The starting design is an antibody Fv directed at the growth inhibitor PemK from Sphingomonas. Every structure and binding outcome described here comes from prediction, and none has been measured.

Target sequence: MTDFRPGALARVPFPYVDKNRLSHRPAVVVAVVPDGPEGPLLWVLMVTSAENPRWPGDIDVIDNHAAVGLPAPSLIRTAKIATVAARDAEWRGDIGPDLWAAVCERLGRHAQAWQSA

Starting design: VH: EVQLQESGPSLVKPSQTLSLTCSVTGDAKIIKYLSWIRKFPGNKLEYMGYIGKGGSTYYHPSLKSRISITRDTSKNQHYLQLSSVTTEDTATYYCANLRLSYWGEGTLVTVSA VL: DIVLTQSPATLSVTPGDSVSLSCRASQSIDDDLHWYQQKSHESPRLLIKYDFQLESGIPSRFSGSGSGTDFTLSINSVETEDFGMYFCQQSYTPPFTFGGGTKLEIK

Predicted structure:
């Protein structure tokens, strides 16, 4: 069992439009939520190809994709959050402090209402 | 719609540099990354490398000492240079996007004395 | 490098037959496996991305299955325009690699 930390890069199961099939996609762990009914849960940001149209808040992983465990130029899609079981995730790397700081900045924008309440 | 078209010499002598151009027409902004792929006689395909919009490159390790992929964004053109060619570099050369969903028509390059 | 082994090398069928083409990876590549068709004198055409996801414009008689190391392209009721070469390709780890191809030909 791999202990995940915020900033880890993992491959995670993700249902595609065909609900009978799972696709495995890269994702960035942003929180580890203990005490799920079948072990820890991960809150993750989905990662997609840098060829896809950009969404507001996307973070480029262009020159450093191999160093963080991504096979090709990618986007960390900070607007696309999901929950997965930690037992279903496979660790692939860590995005490192620079990309993590960028993730935190983007998430802070999304979560401003929580902070000001 | 986007169209990709390879161009360049069809015959190159051993030890010379193979130089090809990929021209992108139509909705060129779809092509953020441009890949080169070649198909050898006998149906063997090899992914050679890519260049991205910001100039970042990736090269197949076996070609790294001989390959250069460059671009001219103002012309929507991308270039492949492969130095010190041998007859083993005879192939049909294709340009494509990163995910290989758009392909050029391909151009056969023969390396022969 | 990840080696993709396609079998059979040649598959001879009559239009209307249903067929399966195999692609086996030398290590797990999850579902990062793609299928291409190449007809004579044409460029490769993406059929299926990420194991099972049908590319836009591709007929529904094409489907993909498998995961990890064993992948299958299925064609339900082969049509005359389906004859040609079929390649698998992995995007799991650079260098990205292709299988050696399966030729689908008329019996």
């Amino acid at each position: 069992m791999t202990d995940f930390r915020p900033g880890a890069l993992a491959r995670v199961p993700f249902p595609y439009v065909d609900k009978n099939r799972l696709s495995h996609r890269p994702a960035v762990v942003v929180a580890v939520v203990p005490d799920g009914p079948e072990g820890p849960l991960l809150w993750v940001l989905m990662v997609t190809s840098a060829e896809n149209p950009r969404w507001p808040g996307d973070i480029d992983v262009i020159d450093n994709h191999a160093a963080v465990g991504l096979p090709a130029p990618s986007l960390i899609r900070t607007a696309k959050i999901a929950t997965v079981a930690a037992r279903d995730a496979e660790w692939r790397g860590d995005i490192g402090p620079d990309l993590w700081a960028a993730v935190c900045e983007r998430l802070g924008r999304h979560a401003q209402a929580w902070q000001s309440a | 719609e986007v169209q990709l078209q390879e161009s360049g010499p069809s015959l190159v002598k051993p030890s010379q540099t193979l130089s090809l151009t990929c021209s992108v027409t139509g909705d060129a902004k779809i092509i953020k990354y441009l890949s080169w792929i070649r198909k050898f006689p006998g149906n063997k395909l090899e992914y050679m490398g890519y260049i991205g919009k910001g100039g970042s490159t990736y090269y197949h390790p076996s070609l790294k000492s001989r390959i250069s992929i460059t671009r001219d964004t103002s012309k929507n053109q991308h270039y492949l240079q492969l130095s010190s060619v041998t007859t083993e570099d005879t192939a049909t050369y294709y340009c494509a996007n990163l995910r290989l969903s758009y392909w050029g028509e391909g151009t056969l390059v023969t390396v022969s004395a | 490098d990840i080696v993709l082994t396609q079998s059979p090398a040649t598959l001879s069928v009559t239009p209307g037959d249903s067929v399966s083409l195999s692609c086996r990876a030398s290590q797990s590549i999850d579902d990062d496996l793609h299928w291409y068709q190449q007809k004579s004198h044409e460029s490769p055409r993406l059929l299926i991305k990420y194991d099972f996801q049908l590319e836009s414009g591709i007929p529904s008689r094409f489907s993909g299955s498998g995961s990890g190391t064993d992948f299958t392209l299925s064609i339900n009721s082969v049509e005359t325009e389906d004859f040609g070469m079929y390649f698998c390709q992995q995007s799991y780890t650079p260098p990205f690699t292709f299988g050696g191809g399966t030729k689908l030909e008329i019996k």

Binder residues carry H: for the heavy chain or L: for the light chain, and are numbered sequentially along each chain rather than by an antibody scheme. Unprefixed residues belong to the target, so H24 and H65 are target histidines.

The heavy chain sits over two target loops. H:K32 and the CDR-H3 residues H:N97, H:L98 and H:R99 gather around E51, while H:Y33, H:Y50 and H:L98 lie against P73. The light chain reaches the neighboring strands. L:D30, L:D31 and L:D32 form salt bridges with R11, L:F52 covers R21 through S23, and L:Y92 hydrogen bonds to R92. L:P94 and L:F96 rest on the loop residue P71.

Each design is made from, and compared with, the best one so far, called the template.

## Design 1: H:R99->S

With H:R99->S in place, the binder is predicted to outperform the starting design. The arginine in CDR-H3 lies along E51, forms a salt bridge with it and hydrogen bonds to N52. Serine gives up these contacts, but keeps the backbone hydrogen bond to E51 and adds one from its hydroxyl.

A short donor may suit this glutamate better than a long, flexible one that must be held still. Changes elsewhere could also contribute, as H:K53 gains a salt bridge with D60, though it also nears the positive R54. This design becomes the template.

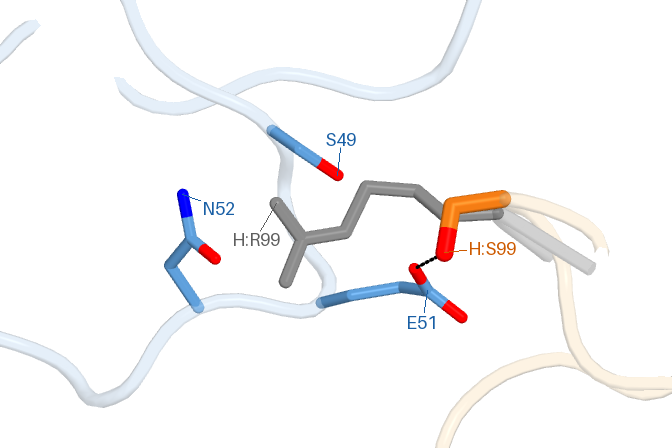
H:R99->S beside S49, E51 and N52, with the old side chain in gray, the new one in orange and target residues in blue. The close-ups each come from a single predicted structure, whose polar contacts are dashed; the text follows the consensus of the predictions, so the two can differ.

## Design 2: H:Y33->F

With H:Y33->F introduced, predicted affinity rises. Both rings at this CDR-H1 position lie against A50 and P73, so the swap removes the hydroxyl and preserves the fit. These small nonpolar residues plausibly favor a plain ring, which costs less to take out of water. Elsewhere, L:Q53 gains a hydrogen bond to S23 and H:K53 leaves D60 and R54. The swap is carried forward.

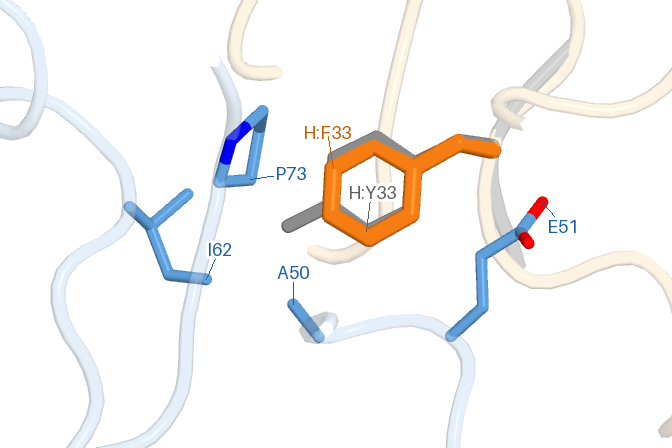
H:Y33->F with target residues A50, E51, I62 and P73.

## Design 3: L:F96->R

The design with L:F96->R is expected to bind more loosely than the template. Phenylalanine in CDR-L3 rests on P71, whereas arginine finds no lasting contact with the target. A proline ring offers a good surface for an aromatic face and nothing to balance a charge, which probably explains the loss. L:F96 stays.

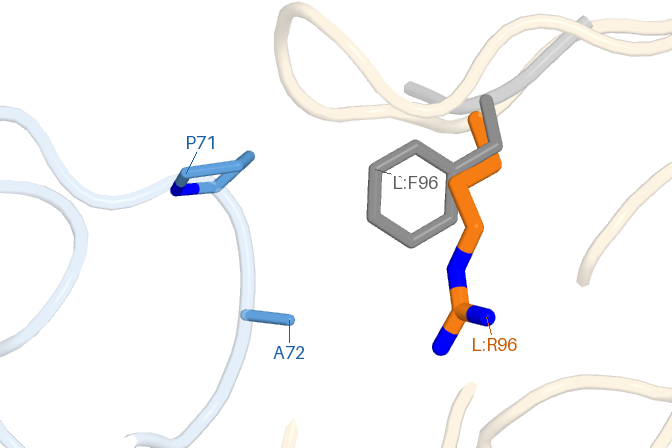
L:F96->R with target residues P71 and A72.

## Design 4: L:L54->R

With L:L54->R in place, the binder roughly matches the template in predicted binding. Neither side chain at this CDR-L2 position maintains contact with the target, so the new charge has no partner there. The H:K53 contacts return and the L:Q53 bond to S23 disappears, with little net effect. The swap is not kept.

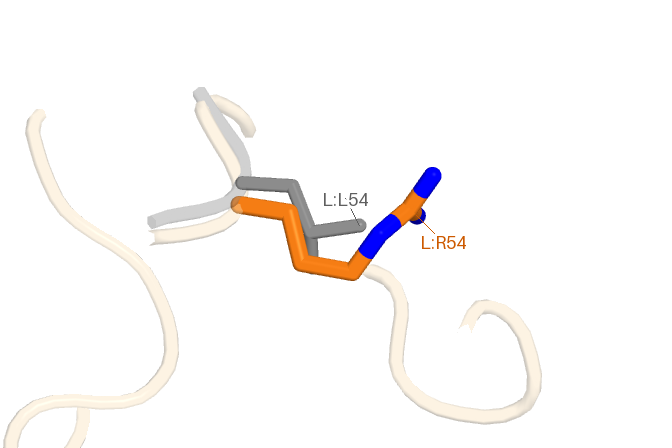
L:L54->R, with no target residue near enough to be drawn.

## Design 5: H:S56->F

With H:S56->F introduced, computed affinity falls. Serine in CDR-H2 only grazes I62 and D63, while phenylalanine presses against D63. The added contact sets a nonpolar ring beside a carboxylate, probably displacing water without replacing its hydrogen bonds. The template keeps its serine.

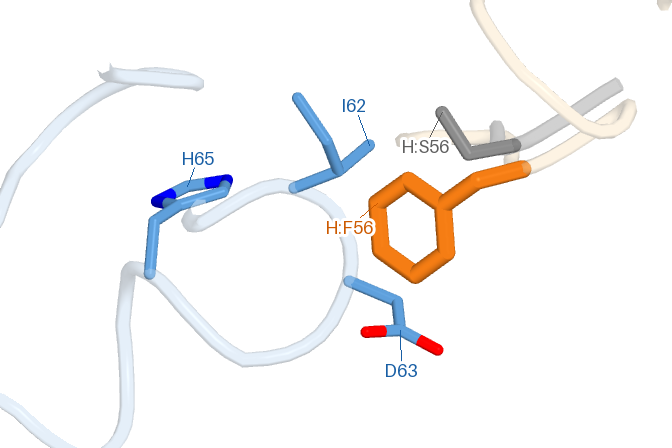
H:S56->F with target residues I62, D63 and H65.

## Design 6: H:L98->M and L:D30->M

Carrying H:L98->M and L:D30->M, the binder is predicted to hold the target more tightly. In CDR-H3, methionine retains leucine's backbone hydrogen bond to E51 and its contacts with E51 and P73, and also reaches A72. In CDR-L1, the aspartate forms a salt bridge with R11 but sits close to the negative E90. Methionine gives up both the attraction and the repulsion, and lies across R11, H24 and E90.

Hydrogen bonds from H:Y50 to H65 and from L:Q53 to S23 are lost. Closer packing by the flexible methionines and relief of the repulsion are both plausible gains, but the credit cannot be divided between the swaps. Both enter the template.

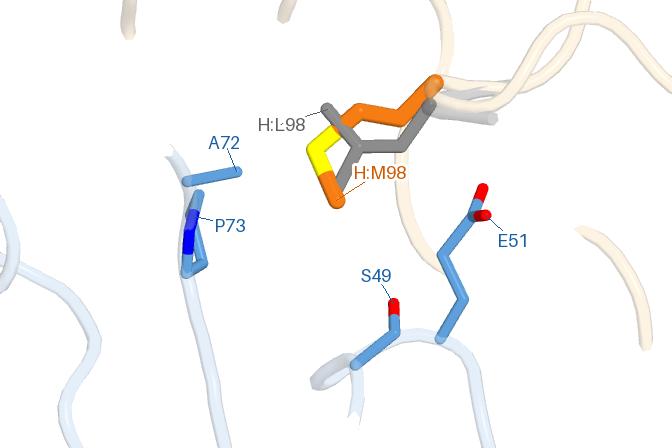
H:L98->M with target residues S49, E51, A72 and P73.

## Design 7: H:F33->K

With H:F33->K in place, the binder is predicted to underperform the template by a wide margin. The complex cannot be modelled with confidence, so no new contacts can be assigned. Lysine removes the ring that covers A50 and P73 and brings a charge to a nonpolar patch, and the nearby E51 apparently cannot compensate. H:F33 stays.

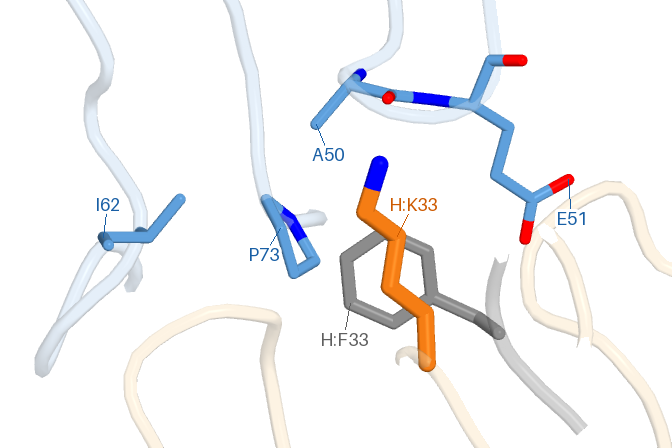
H:F33->K with target residues A50, E51, I62 and P73.

## Design 8: H:N97->W

With H:N97->W introduced, predicted affinity drops sharply. Asparagine hydrogen bonds to E51 from the start of CDR-H3, but the tryptophan design has no reliable placement on the target. The large indole probably disrupts that bond and crowds the loop around the glutamate. The swap is dropped.

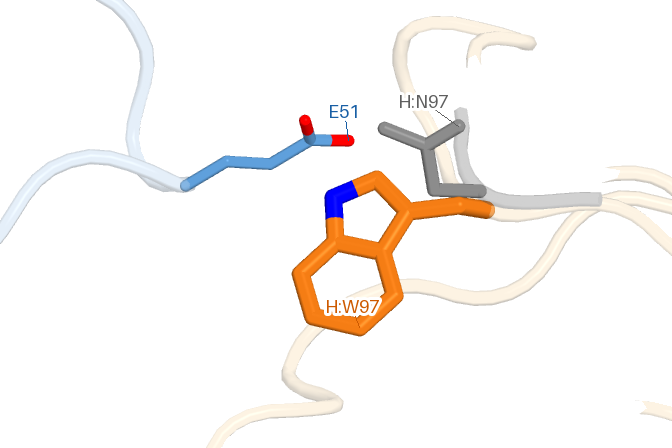
H:N97->W with target residue E51.

## Design 9: H:F33->I and L:M30->L

The design with H:F33->I and L:M30->L is expected to bind far more loosely. Isoleucine still meets P73, but touches E51 in place of A50. Leucine keeps R11 and H24 and no longer reaches E90. Nearby, L:D31 loses its salt bridge with R11 and gains a hydrogen bond to H24, while H:Y50 regains its bond to H65.

Both swaps preserve nonpolar character, which suggests that shape matters, though either could be responsible. Neither is kept.

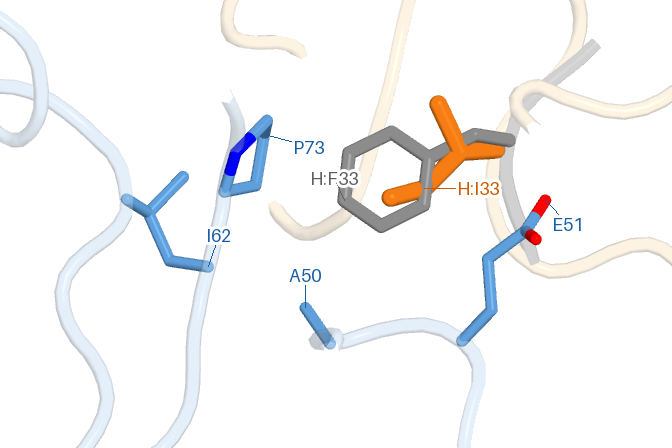
H:F33->I with target residues A50, E51, I62 and P73.

## Design 10: L:D32->E and L:S91->G

With L:D32->E and L:S91->G in place, the binder falls far short of the template in predicted binding. Glutamate preserves the salt bridge with R11, and glycine in CDR-L3 brushes P71 much as serine does. L:D31 loses its packing against S23, and the H:Y50 bond to H65 reappears.

These small changes do not explain so large a loss. The longer acid may shift CDR-L1, or glycine may loosen CDR-L3. The template is unchanged.

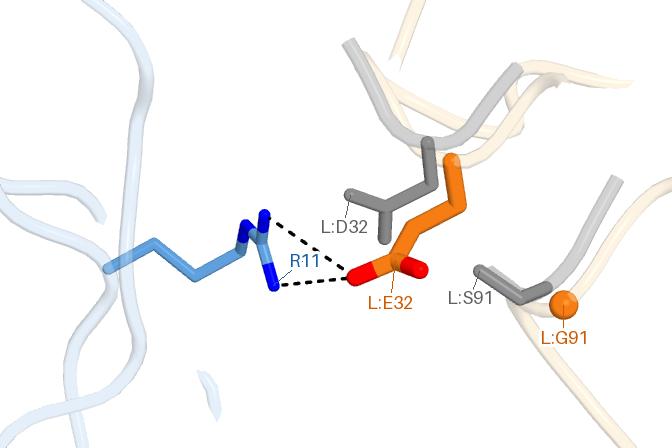
L:D32->E and L:S91->G with target residue R11.

## Design 11: H:F33->N

With H:F33->N introduced, computed affinity falls steeply. The prediction yields no trustworthy arrangement of the complex. Asparagine is neutral, so the trouble at this position seems to go beyond lysine's charge: a small polar amide is a poor substitute for a broad ring over A50 and P73. The phenylalanine remains.

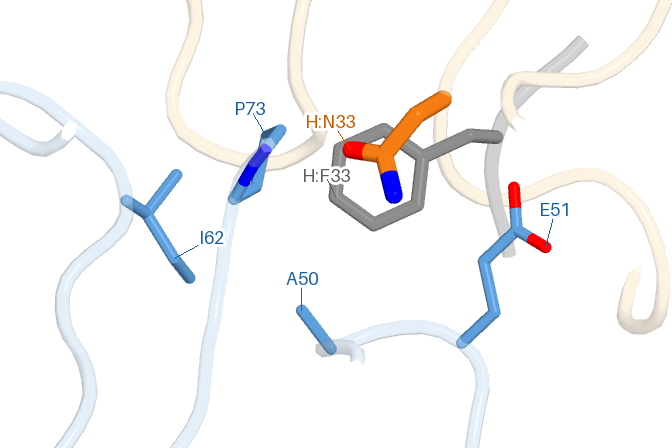
H:F33->N with target residues A50, E51, I62 and P73.

## Design 12: L:D32->Q

With L:D32->Q, the binder is predicted to hold the target more loosely. Glutamine reduces the salt bridge with R11 to a hydrogen bond, and the neighboring L:D31 loses its own salt bridge with that arginine. Lost charge pairing is a likely cause. Glutamine is also longer than aspartate, as is the glutamate in design 10, so length may matter too. L:D32 stays.

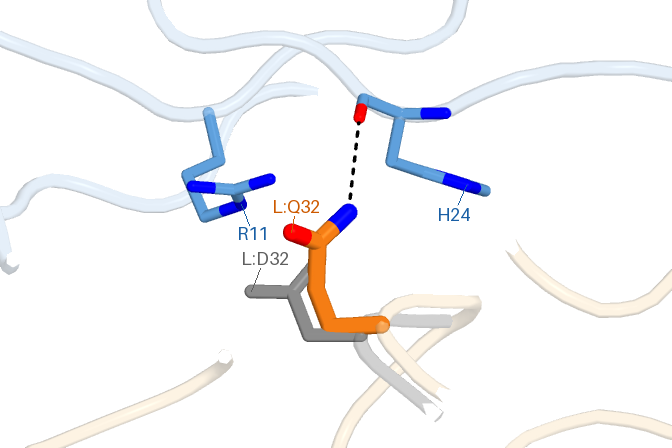
L:D32->Q with target residues R11 and H24.

## Design 13: H:N97->D and L:F52->Y

With H:N97->D and L:F52->Y in place, the binder is expected to underperform the template badly. Aspartate replaces the hydrogen bond to E51 with a negative charge beside that glutamate. In CDR-L2, phenylalanine lies against Y16, R21, L22 and S23. Tyrosine keeps most of this packing and hydrogen bonds to the backbone of L22 and S23. H:Y50 also bonds to H65 again.

Repulsion from E51 is the likelier cause of the loss, although the tyrosine is not tested alone. Neither swap is carried forward.

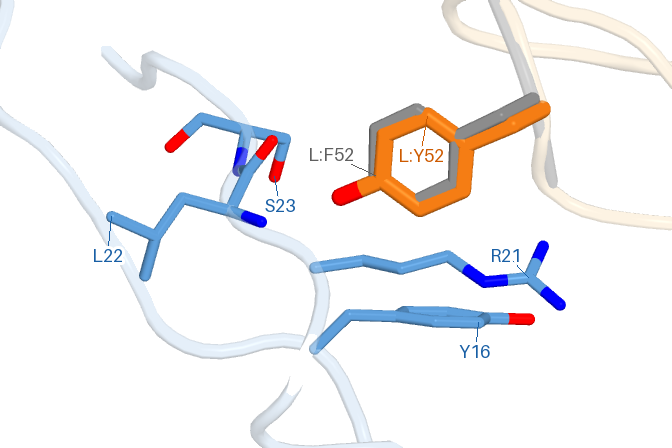
L:F52->Y with target residues Y16, R21, L22 and S23.

## Design 14: L:D31->S and L:Q53->A

With L:D31->S and L:Q53->A introduced, predicted affinity falls. Serine still touches S23, but loses the aspartate's salt bridge with R11 and its hydrogen bond to the H24 backbone. Alanine no longer reaches Y16, which the glutamine touches in the template. Both swaps remove contacts, and either may account for the decline. The template keeps both residues.

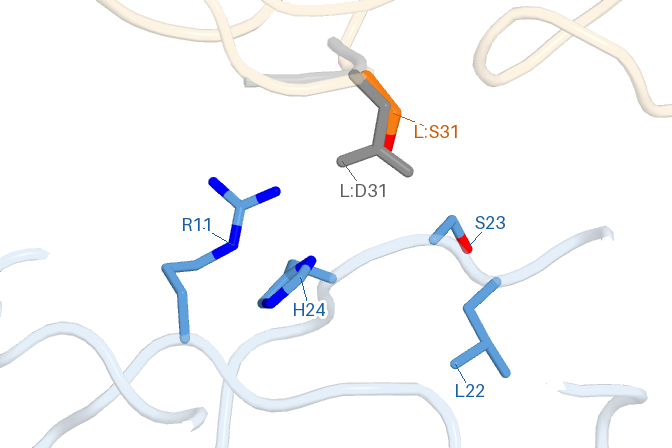
L:D31->S with target residues R11, L22, S23 and H24.

## Design 15: H:K32->R

The design with H:K32->R is predicted to bind about as well as the template. Both CDR-H1 side chains lie against E51, and the hydrogen bond simply moves from the backbone of N52 to that of E51. Either long, positive donor appears to serve this loop. With no clear gain, the lysine stays.

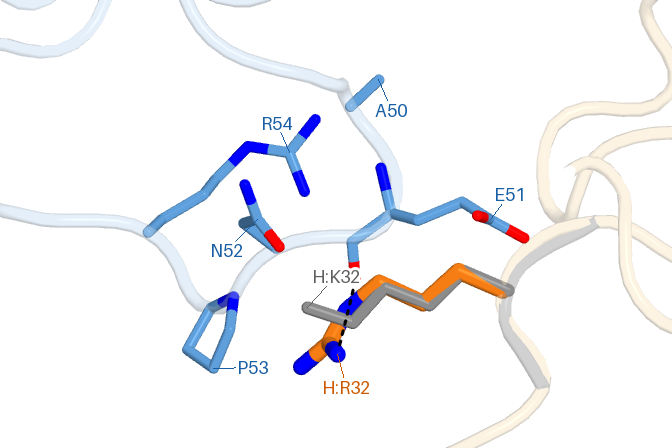
H:K32->R with target residues A50, E51, N52, P53 and R54.

## Design 16: H:F33->L

With H:F33->L in place, the binder is predicted to fall far below the template. Its position on the target becomes too uncertain for contacts to be read. Leucine is nonpolar and fairly large, yet does not stand in for phenylalanine. Taken with the other variants here, this suggests that A50 and P73 call for a flat aromatic face. The swap is not kept.

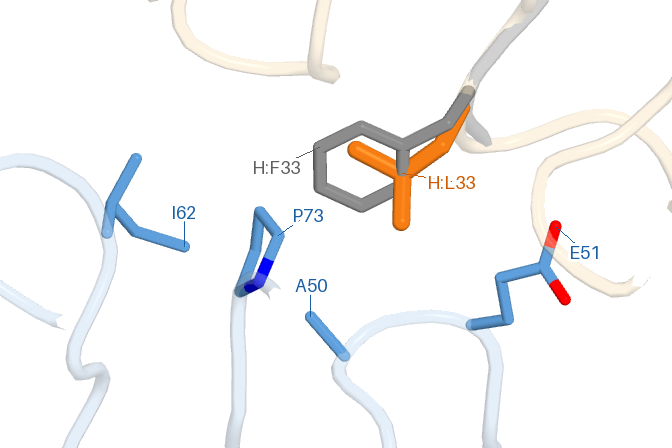
H:F33->L with target residues A50, E51, I62 and P73.

## What the target favors

The best design overall is design 6, which combines H:Y33->F, H:L98->M, H:R99->S and L:D30->M. It is predicted to bind far better than the starting design, and its interface is modelled with confidence.

Final design: VH: EVQLQESGPSLVKPSQTLSLTCSVTGDAKIIKFLSWIRKFPGNKLEYMGYIGKGGSTYYHPSLKSRISITRDTSKNQHYLQLSSVTTEDTATYYCANMSLSYWGEGTLVTVSA VL: DIVLTQSPATLSVTPGDSVSLSCRASQSIMDDLHWYQQKSHESPRLLIKYDFQLESGIPSRFSGSGSGTDFTLSINSVETEDFGMYFCQQSYTPPFTFGGGTKLEIK

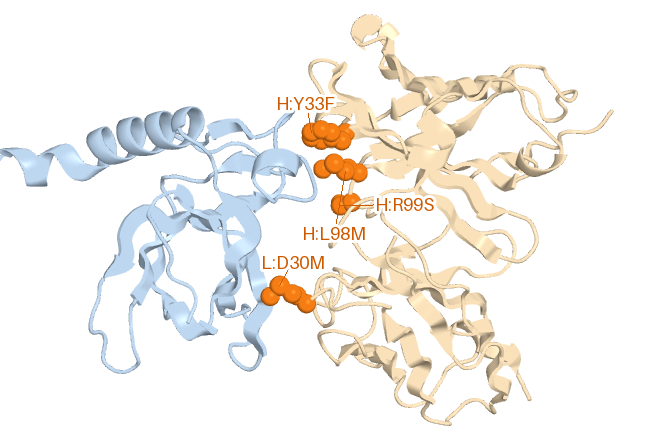
The final complex, with the target in pale blue, the binder in pale orange and side chains that differ from the start as orange spheres.

The predictions favor aromatic rings against the target's prolines: H:F33 over A50 and P73, and L:F96 on P71. At H:33, phenylalanine is preferred to tyrosine, and every design without a ring there fares far worse. Around E51 they favor compact, neutral donors at H:N97 and H:S99, with lysine or arginine at H:32.

At R11 they favor the short acid L:D32 and, less certainly, L:D31. Methionines at H:98 and L:30 are favored as a pair, one reaching A72 and the other covering R11, H24 and E90. L:F52 along Y16 and R21 through S23, and L:Y92 at R92, help complete the interface, though their individual contributions are untested.

The predictions argue against bulk at H:97, a charged residue in place of the ring on P71, and a large nonpolar group against D63. Acids placed beside E51 or E90 also look best avoided, although that evidence comes from paired swaps.